# Side-chain changes in a minibinder against a Nocardioides single-stranded DNA-binding protein

The target was the single-stranded DNA-binding protein from an unclassified Nocardioides.

Target sequence: MSANTVRLVGRLSEAPAERVLPSDAVMCTFALVVDRLDTQLVSRQRVDVLPCVAWSGRVRRQARGWSAGDVIEISGALRKRFFRTKTGATGSRMEVEVATARRLRKVAA

Starting binder: GEDVEAELERELERLVRALGSPLVAEVAEEGREHARRHPDSAEAMQAFIDFVNELAYHDYRPKGLALAERHARKYREWIRANQ

Predicted complex (target, then binder):
Amino acid sequence: MSANTVRLVGRLSEAPAERVLPSDAVMCTFALVVDRLDTQLVSRQRVDVLPCVAWSGRVRRQARGWSAGDVIEISGALRKRFFRTKTGATGSRMEVEVATARRLRKVAA
Amino acid sequence: GEDVEAELERELERLVRALGSPLVAEVAEEGREHARRHPDSAEAMQAFIDFVNELAYHDYRPKGLALAERHARKYREWIRANQ
Repeated sequence: MSANTVRLVGRLSEAPAERVLPSDAVMCTFALVVDRLDTQLVSRQRVDVLPCVAWSGRVRRQARGWSAGDVIEISGALRKRFFRTKTGATGSRMEVEVATARRLRKVAA
Repeated sequence: GEDVEAELERELERLVRALGSPLVAEVAEEGREHARRHPDSAEAMQAFIDFVNELAYHDYRPKGLALAERHARKYREWIRANQ
């Protein structure tokens, strides 16, 4: 048995962006800022900035209405991606592939 | 680093097998060789990495094969223009 599921609640660092890939597939990307709860006793709040990607038209349409600071709940799966560092080396990172999303709080304009 | 590059190669091999496309397999080899011939080209390595990532984005999706082949054709054209 295997499972690859993620549920997160966090705030957007900026409005989501859409990109068209060479295949002509459209992806939506955003970064979700999530507080770490296990650091409370040291009186220091730490966050994780988690890259997210969405493919479905439904999630992408929702995301077009989101702004920096909005609080978003997502569910999805972890995926590995590769990238080039500034020094030219190859790196890898995990990102969240979003299956569903909803906005929990909208920041006033 | 060295471990991540081996991981990239292993992932590419897995994706090529999973997709089962002769075109994707051919372009994967062409892209690997092109990147190897241009080790100082950030653009060449980025194009190769983008190809591997898009295969990974699509290997499980209903239209994944068609999307992978579309990228493969564009990548092949780019390789030929940037020998």

Nothing here was measured at the bench: both the structures and the binding outcomes are predictions.

## E11R and K74F

The design with E11R and K74F showed a loss in predicted affinity. Binder position 11, on helix 1, lay against the target's F82 with either side chain. On helix 4, K74 had formed a salt bridge with target D24 and a hydrogen bond to the backbone of target P22. Phenylalanine kept only the packing on P22, so the missing polar bonds are a plausible cause. The starting binder remained the current lead.

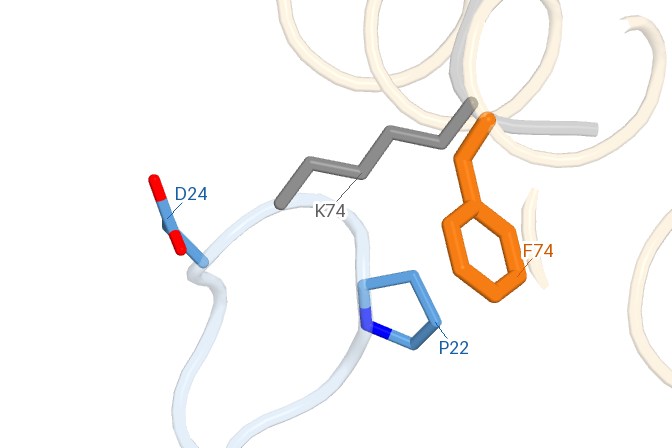
K74F beside target P22 and D24, with the old side chain gray, the new one orange and target residues blue. These views use one predicted model apiece and draw its polar contacts as dashes; the description keeps to bonds found in a majority of the models.

## M45Y and K74W

The predicted binding verdict on M45Y with K74W was that it worsened. Tyrosine at 45, on helix 3, still rested on target R84 and added a hydrogen bond to target T90. Tryptophan at 74 touched target P22 but gave up the lysine's polar bonds, again suggesting that a ring was a poor substitute for a positive charge there.

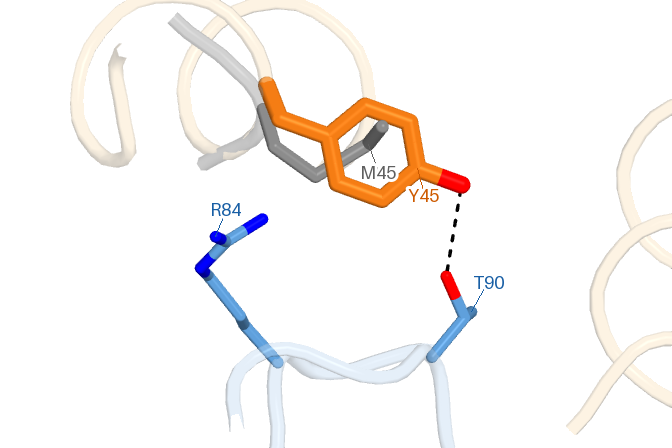
M45Y with target R84 and T90.

## E7M, E54D and H71F

E7M, E54D and H71F were evaluated together, and the computed call was strongly unfavorable. The binder could not be placed reliably, leaving only the old contacts as clues. E7 had paired with target K80, E54 had hydrogen bonded to both the backbone and side chain of target S23, and H71 had leaned on target P22. Methionine cannot make that salt bridge, and the shorter aspartate may not have reached S23.

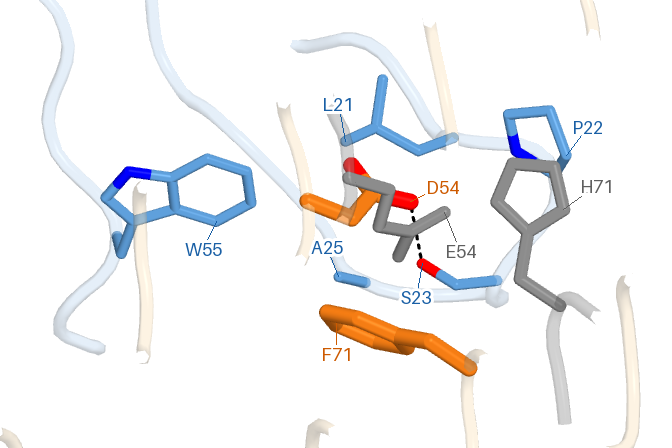
E54D and H71F among target L21, P22, S23, A25 and W55.

## A42E, M45L and W78Y

A42E, M45L and W78Y appeared beneficial to predicted binding. On helix 3, A42 had hardly reached target R84, whereas glutamate formed a salt bridge with it, and leucine at 45 kept the packing on that same arginine. On helix 4, tyrosine at 78 settled against target P22, where tryptophan had made no consistent contact.

Elsewhere, binder D50 gained a salt bridge with target R19 and contact with L21, while some packing by binder N53, E54 and Y57 dropped away. The new charge pairs may explain the gain, though no change was isolated. All three were carried forward in the current lead.

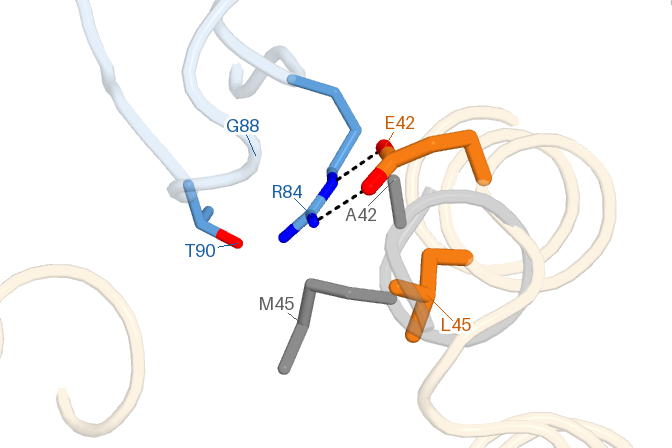
M45L and A42E near target R84, G88 and T90.

## E42W, Y57F and K74Y

When E42W, Y57F and K74Y entered the current lead, predicted binding declined sharply, and no dependable complex emerged. The changes removed the binder's charged partners for target R84 and D24. Y57, which had lain on target W55 and E97 from helix 3, lost only its hydroxyl, and its share of the damage could not be separated out.

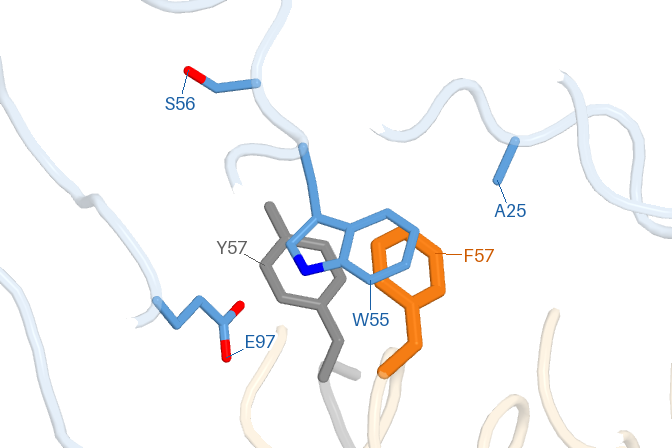
Y57F with target A25, W55, S56 and E97.

## E54R, Y57M and H71W

Combining E54R, Y57M and H71W gave a large loss in predicted affinity, with the binding geometry unresolved. In the current lead, E54 and H71 both hydrogen bonded to target S23 and touched A25. Reversing one's charge and enlarging the other may have disturbed that patch, while methionine removed the ring facing target W55.

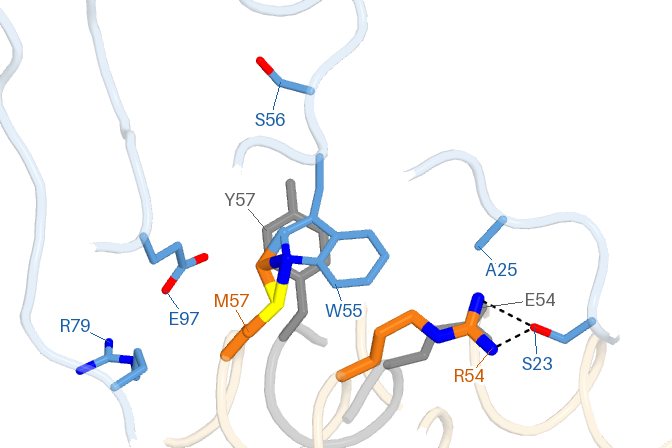
E54R and Y57M near target S23, A25, W55, S56, R79 and E97.

## L8D, E42K and L45M

For L8D, E42K and L45M, the modelled verdict was much weaker binding, in a shifted pose. L8 on helix 1 had covered target F82. Aspartate instead paired with target K80 and hydrogen bonded to S92, and binder V4 lost its hold on target F82, T90 and G91. Lysine at 42 lost the bridge to target R84, as expected for like charges, while M45 stayed against it. The new polar bonds apparently did not cover those losses.

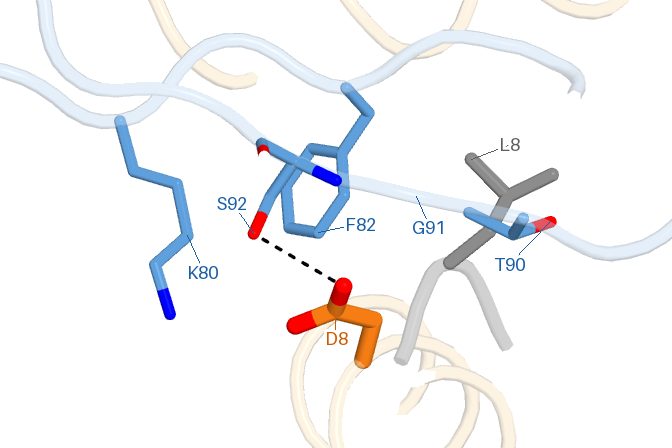
L8D with target K80, F82, T90, G91 and S92, the old binder laid onto the new pose.

## E42R, Y57N and Y60F

Evaluated as a set, E42R, Y57N and Y60F were predicted to be highly unfavorable. There was no trustworthy pose to inspect. Chemically, the changes put a positive charge where target R84 had found an acid, removed the ring beside target W55, and deleted the hydroxyl of binder Y60, which had hydrogen bonded to target E97. Any of these could have contributed.

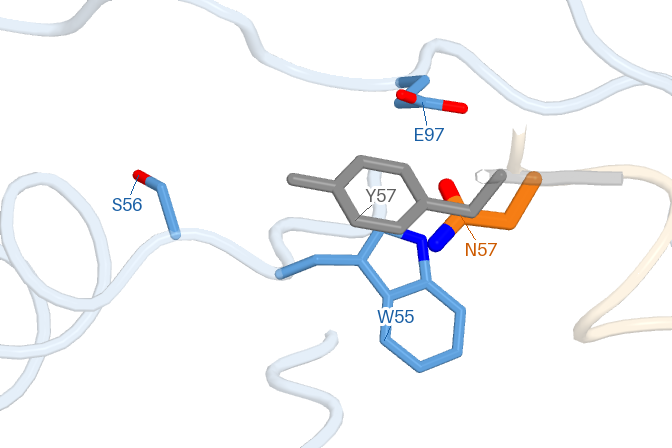
Y57N beside target W55, S56 and E97.

## L45I, N53L and H71V

L45I, N53L and H71V looked very detrimental to predicted binding. Isoleucine still met target R84. N53, on helix 3, had hydrogen bonded to the backbone of target F82; leucine packed against target W55 and R81 but had no amide to satisfy that strand. Valine at 71 lost the bond to the target's S23 backbone and only grazed the residue. Losing these backbone bonds probably mattered.

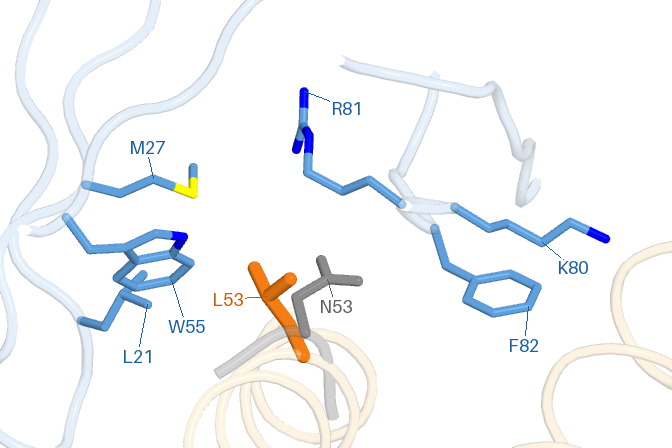
N53L among target L21, M27, W55, K80, R81 and F82.

## E5Y, I49V and Y57L

With E5Y, I49V and Y57L introduced, modelled binding fell steeply. Position 5 only brushed target T90 before and after. I49, on helix 3, had nestled among target F82, F83, R84 and T90, and the smaller valine reached just F82 and R84. Leucine at 57 kept target W55 but lost E97. Thinner packing along helix 3 seems the likeliest reading.

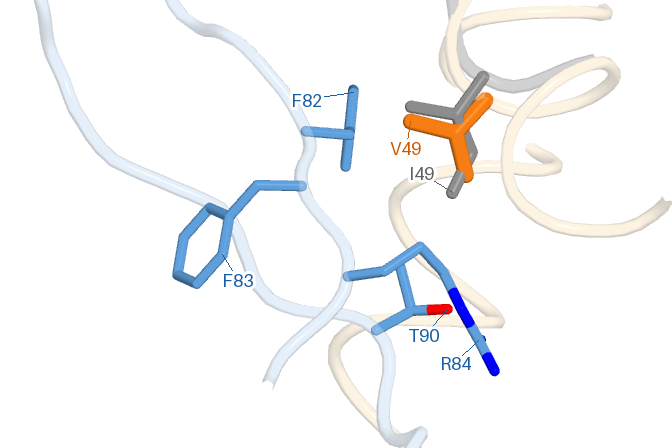
I49V against target F82, F83, R84 and T90.

## D50N, Y57L and K74R

The D50N, Y57L and K74R design lost heavily in predicted affinity. Neutral asparagine gave up the salt bridge to target R19, and L57 again missed target E97. Arginine at 74 hydrogen bonded to the target's P22 backbone instead of pairing with D24, so conserving the charge did not conserve the interaction.

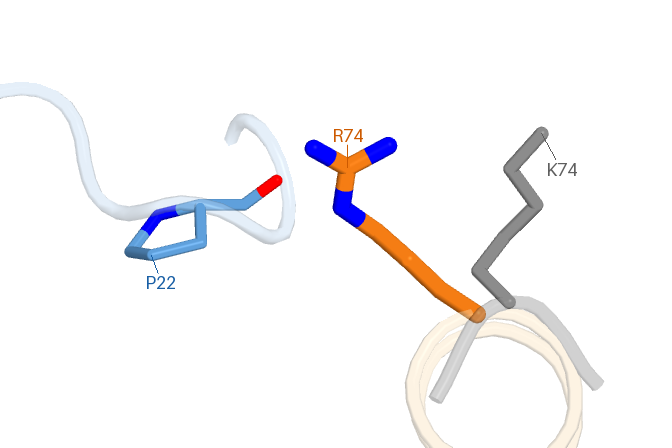
K74R beside target P22, the old binder laid onto the new pose.

## L45E and Y57I

The computed verdict on L45E with Y57I was far worse binding. Locally, E45 looked attractive, adding a salt bridge to target R84 and a hydrogen bond to T90. However, I57 lost target E97, and binder E54 came away from target A25 and W55. The missing tyrosine may have outweighed the new bonds, or another acid so near binder E42 may have been costly.

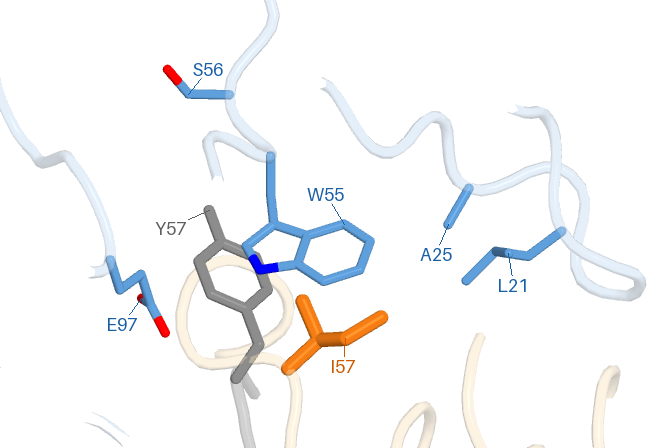
Y57I with target L21, A25, W55, S56 and E97.

## V4I, E5A and H71N

V4I, E5A and H71N were assessed together, and the prediction was strongly unfavorable, with no reliable placement. V4 had fitted against target F82, T90 and G91, E5 had scarcely touched T90, and H71 had bonded to the target's S23 backbone. Crowding at position 4 is possible, but the old contacts do not readily explain so large a drop.

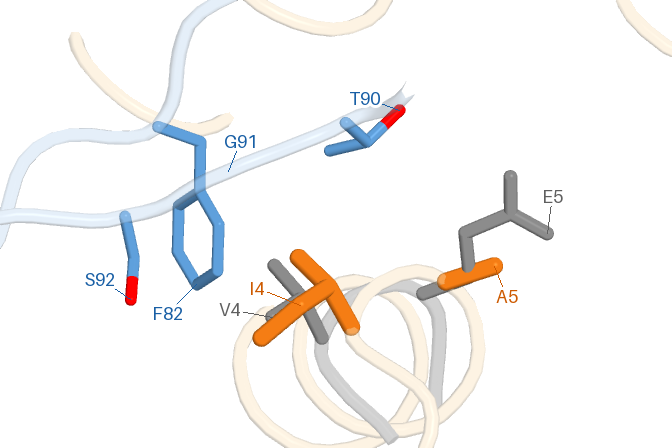
V4I and E5A near target F82, T90, G91 and S92.

## V4S and E54K

V4S with E54K appeared severely detrimental to computed binding, and the pose was uncertain. Serine put a small polar group where valine had met target F82. Lysine reversed the charge of the residue that had bonded to target S23. Two separate parts of the interface may have weakened at once.

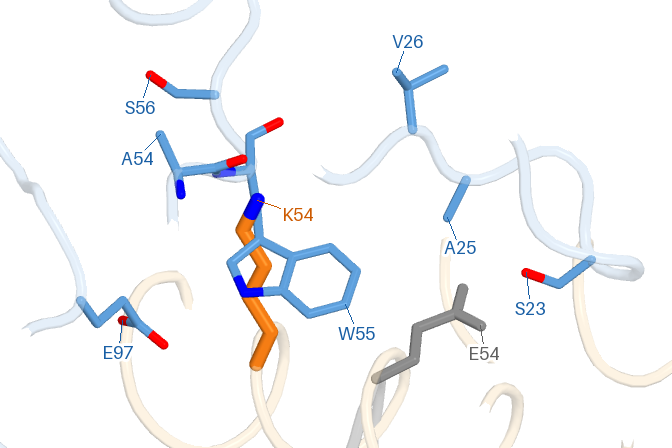
E54K near target S23, A25, W55 and E97, the variant laid onto the earlier design's pose.

## L45M and A47F

When L45M and A47F were added, predicted binding declined. Methionine stayed on target R84, and phenylalanine at 47, on helix 3, turned a glancing contact with target P22 into real packing. Meanwhile, binder Q46 left target R84, E54 left target A25, and Y60 lost its hydrogen bond to target E97. The extra bulk perhaps came at the expense of the fit elsewhere.

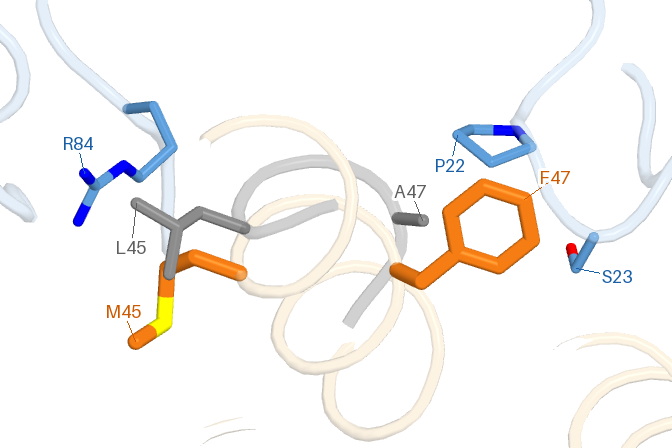
L45M and A47F with target P22, S23 and R84.

## L8A and I49V

L8A with I49V produced a large loss in predicted affinity. Both smaller residues still touched target F82, but V49 no longer reached target T90, and binder Y60 lost contact with target E97. New contacts, including binder V52 on F82, did not rescue the design. The inference is that F82 favored fuller hydrophobic cover.

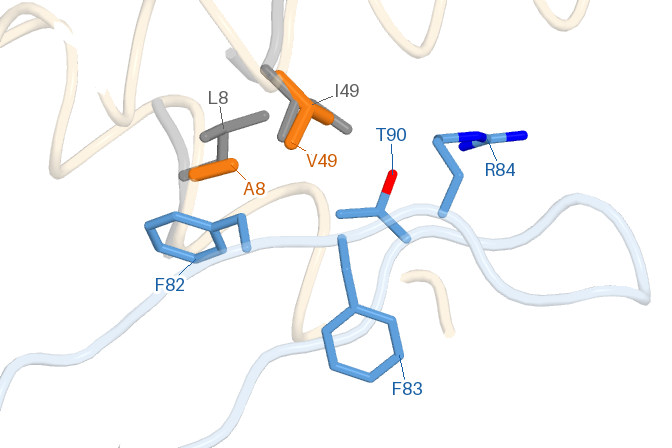
I49V and L8A around target F82, F83, R84 and T90.

## Y60R and H71A

The predicted verdict on Y60R with H71A was improved binding. At the end of helix 3, arginine replaced tyrosine's hydrogen bond to target E97 with a salt bridge, despite lying against the positively charged target R79. Alanine at 71 gave up the bond to the target's S23 backbone, showing that this bond was dispensable in this setting.

Binder Q46 also gained contact with target R19, and N53 with target F82. The salt bridge is an appealing explanation, but neither change was tested alone. Both joined the current lead.

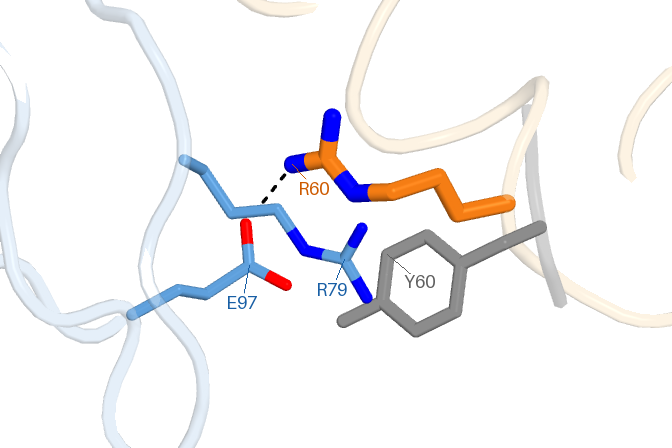
Y60R beside target R79 and E97.

## L45Y and D50E

L45Y and D50E were evaluated on that lead, and the computed call was strongly unfavorable. Tyrosine again packed on target R84 and bonded to T90, while binder E5 lost its own T90 bond and Q46 left target R19 and R84. Glutamate at 50 made no lasting contact, forfeiting aspartate's bridge to target R19 and packing on L21. Side-chain length seemingly mattered even with the charge preserved.

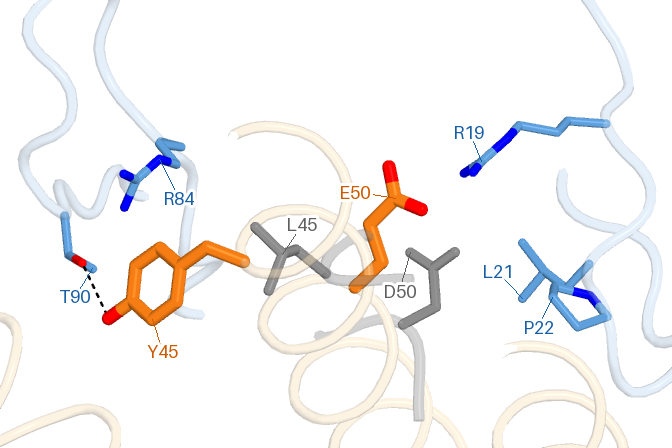
D50E and L45Y with target R19, L21, P22, R84 and T90.

## The resulting binder and what the predictions favored

The best design carried A42E, M45L, Y60R, H71A and W78Y. It was predicted to bind far better than the start, with a confidently modelled interface.

Final binder: GEDVEAELERELERLVRALGSPLVAEVAEEGREHARRHPDSEEALQAFIDFVNELAYHDRRPKGLALAERAARKYREYIRANQ

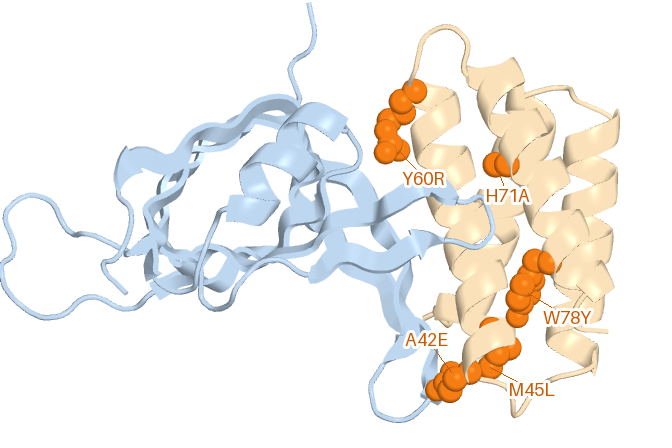
The final complex, with the target pale blue, the binder pale orange and side chains that differ from the start as orange spheres.

Since changes always came in groups, preferences at single positions are inferences. The predictions favored hydrophobic cover for target F82 from binder V4, L8 and I49, an amide at 53 for that strand's backbone, and leucine at 45 against target R84. They also favored tyrosine at 57, beside target W55 and E97: every design replacing it fared far worse.

Around this core, they favored matched charges, with binder E7, E42, D50, R60 and K74 facing target K80, R84, R19, E97 and D24, respectively. The target's P22 and S23 loop was held by hydrogen bonds from binder E54 and R70 and packing from Y78, while alanine sufficed at 71.

The predictions argued against smaller or polar residues around target F82, positive charges at binder 42 or 54, and rings at 74. Even conservative changes such as D50E and K74R lost their salt bridges, and an added contact was no guarantee of better predicted binding.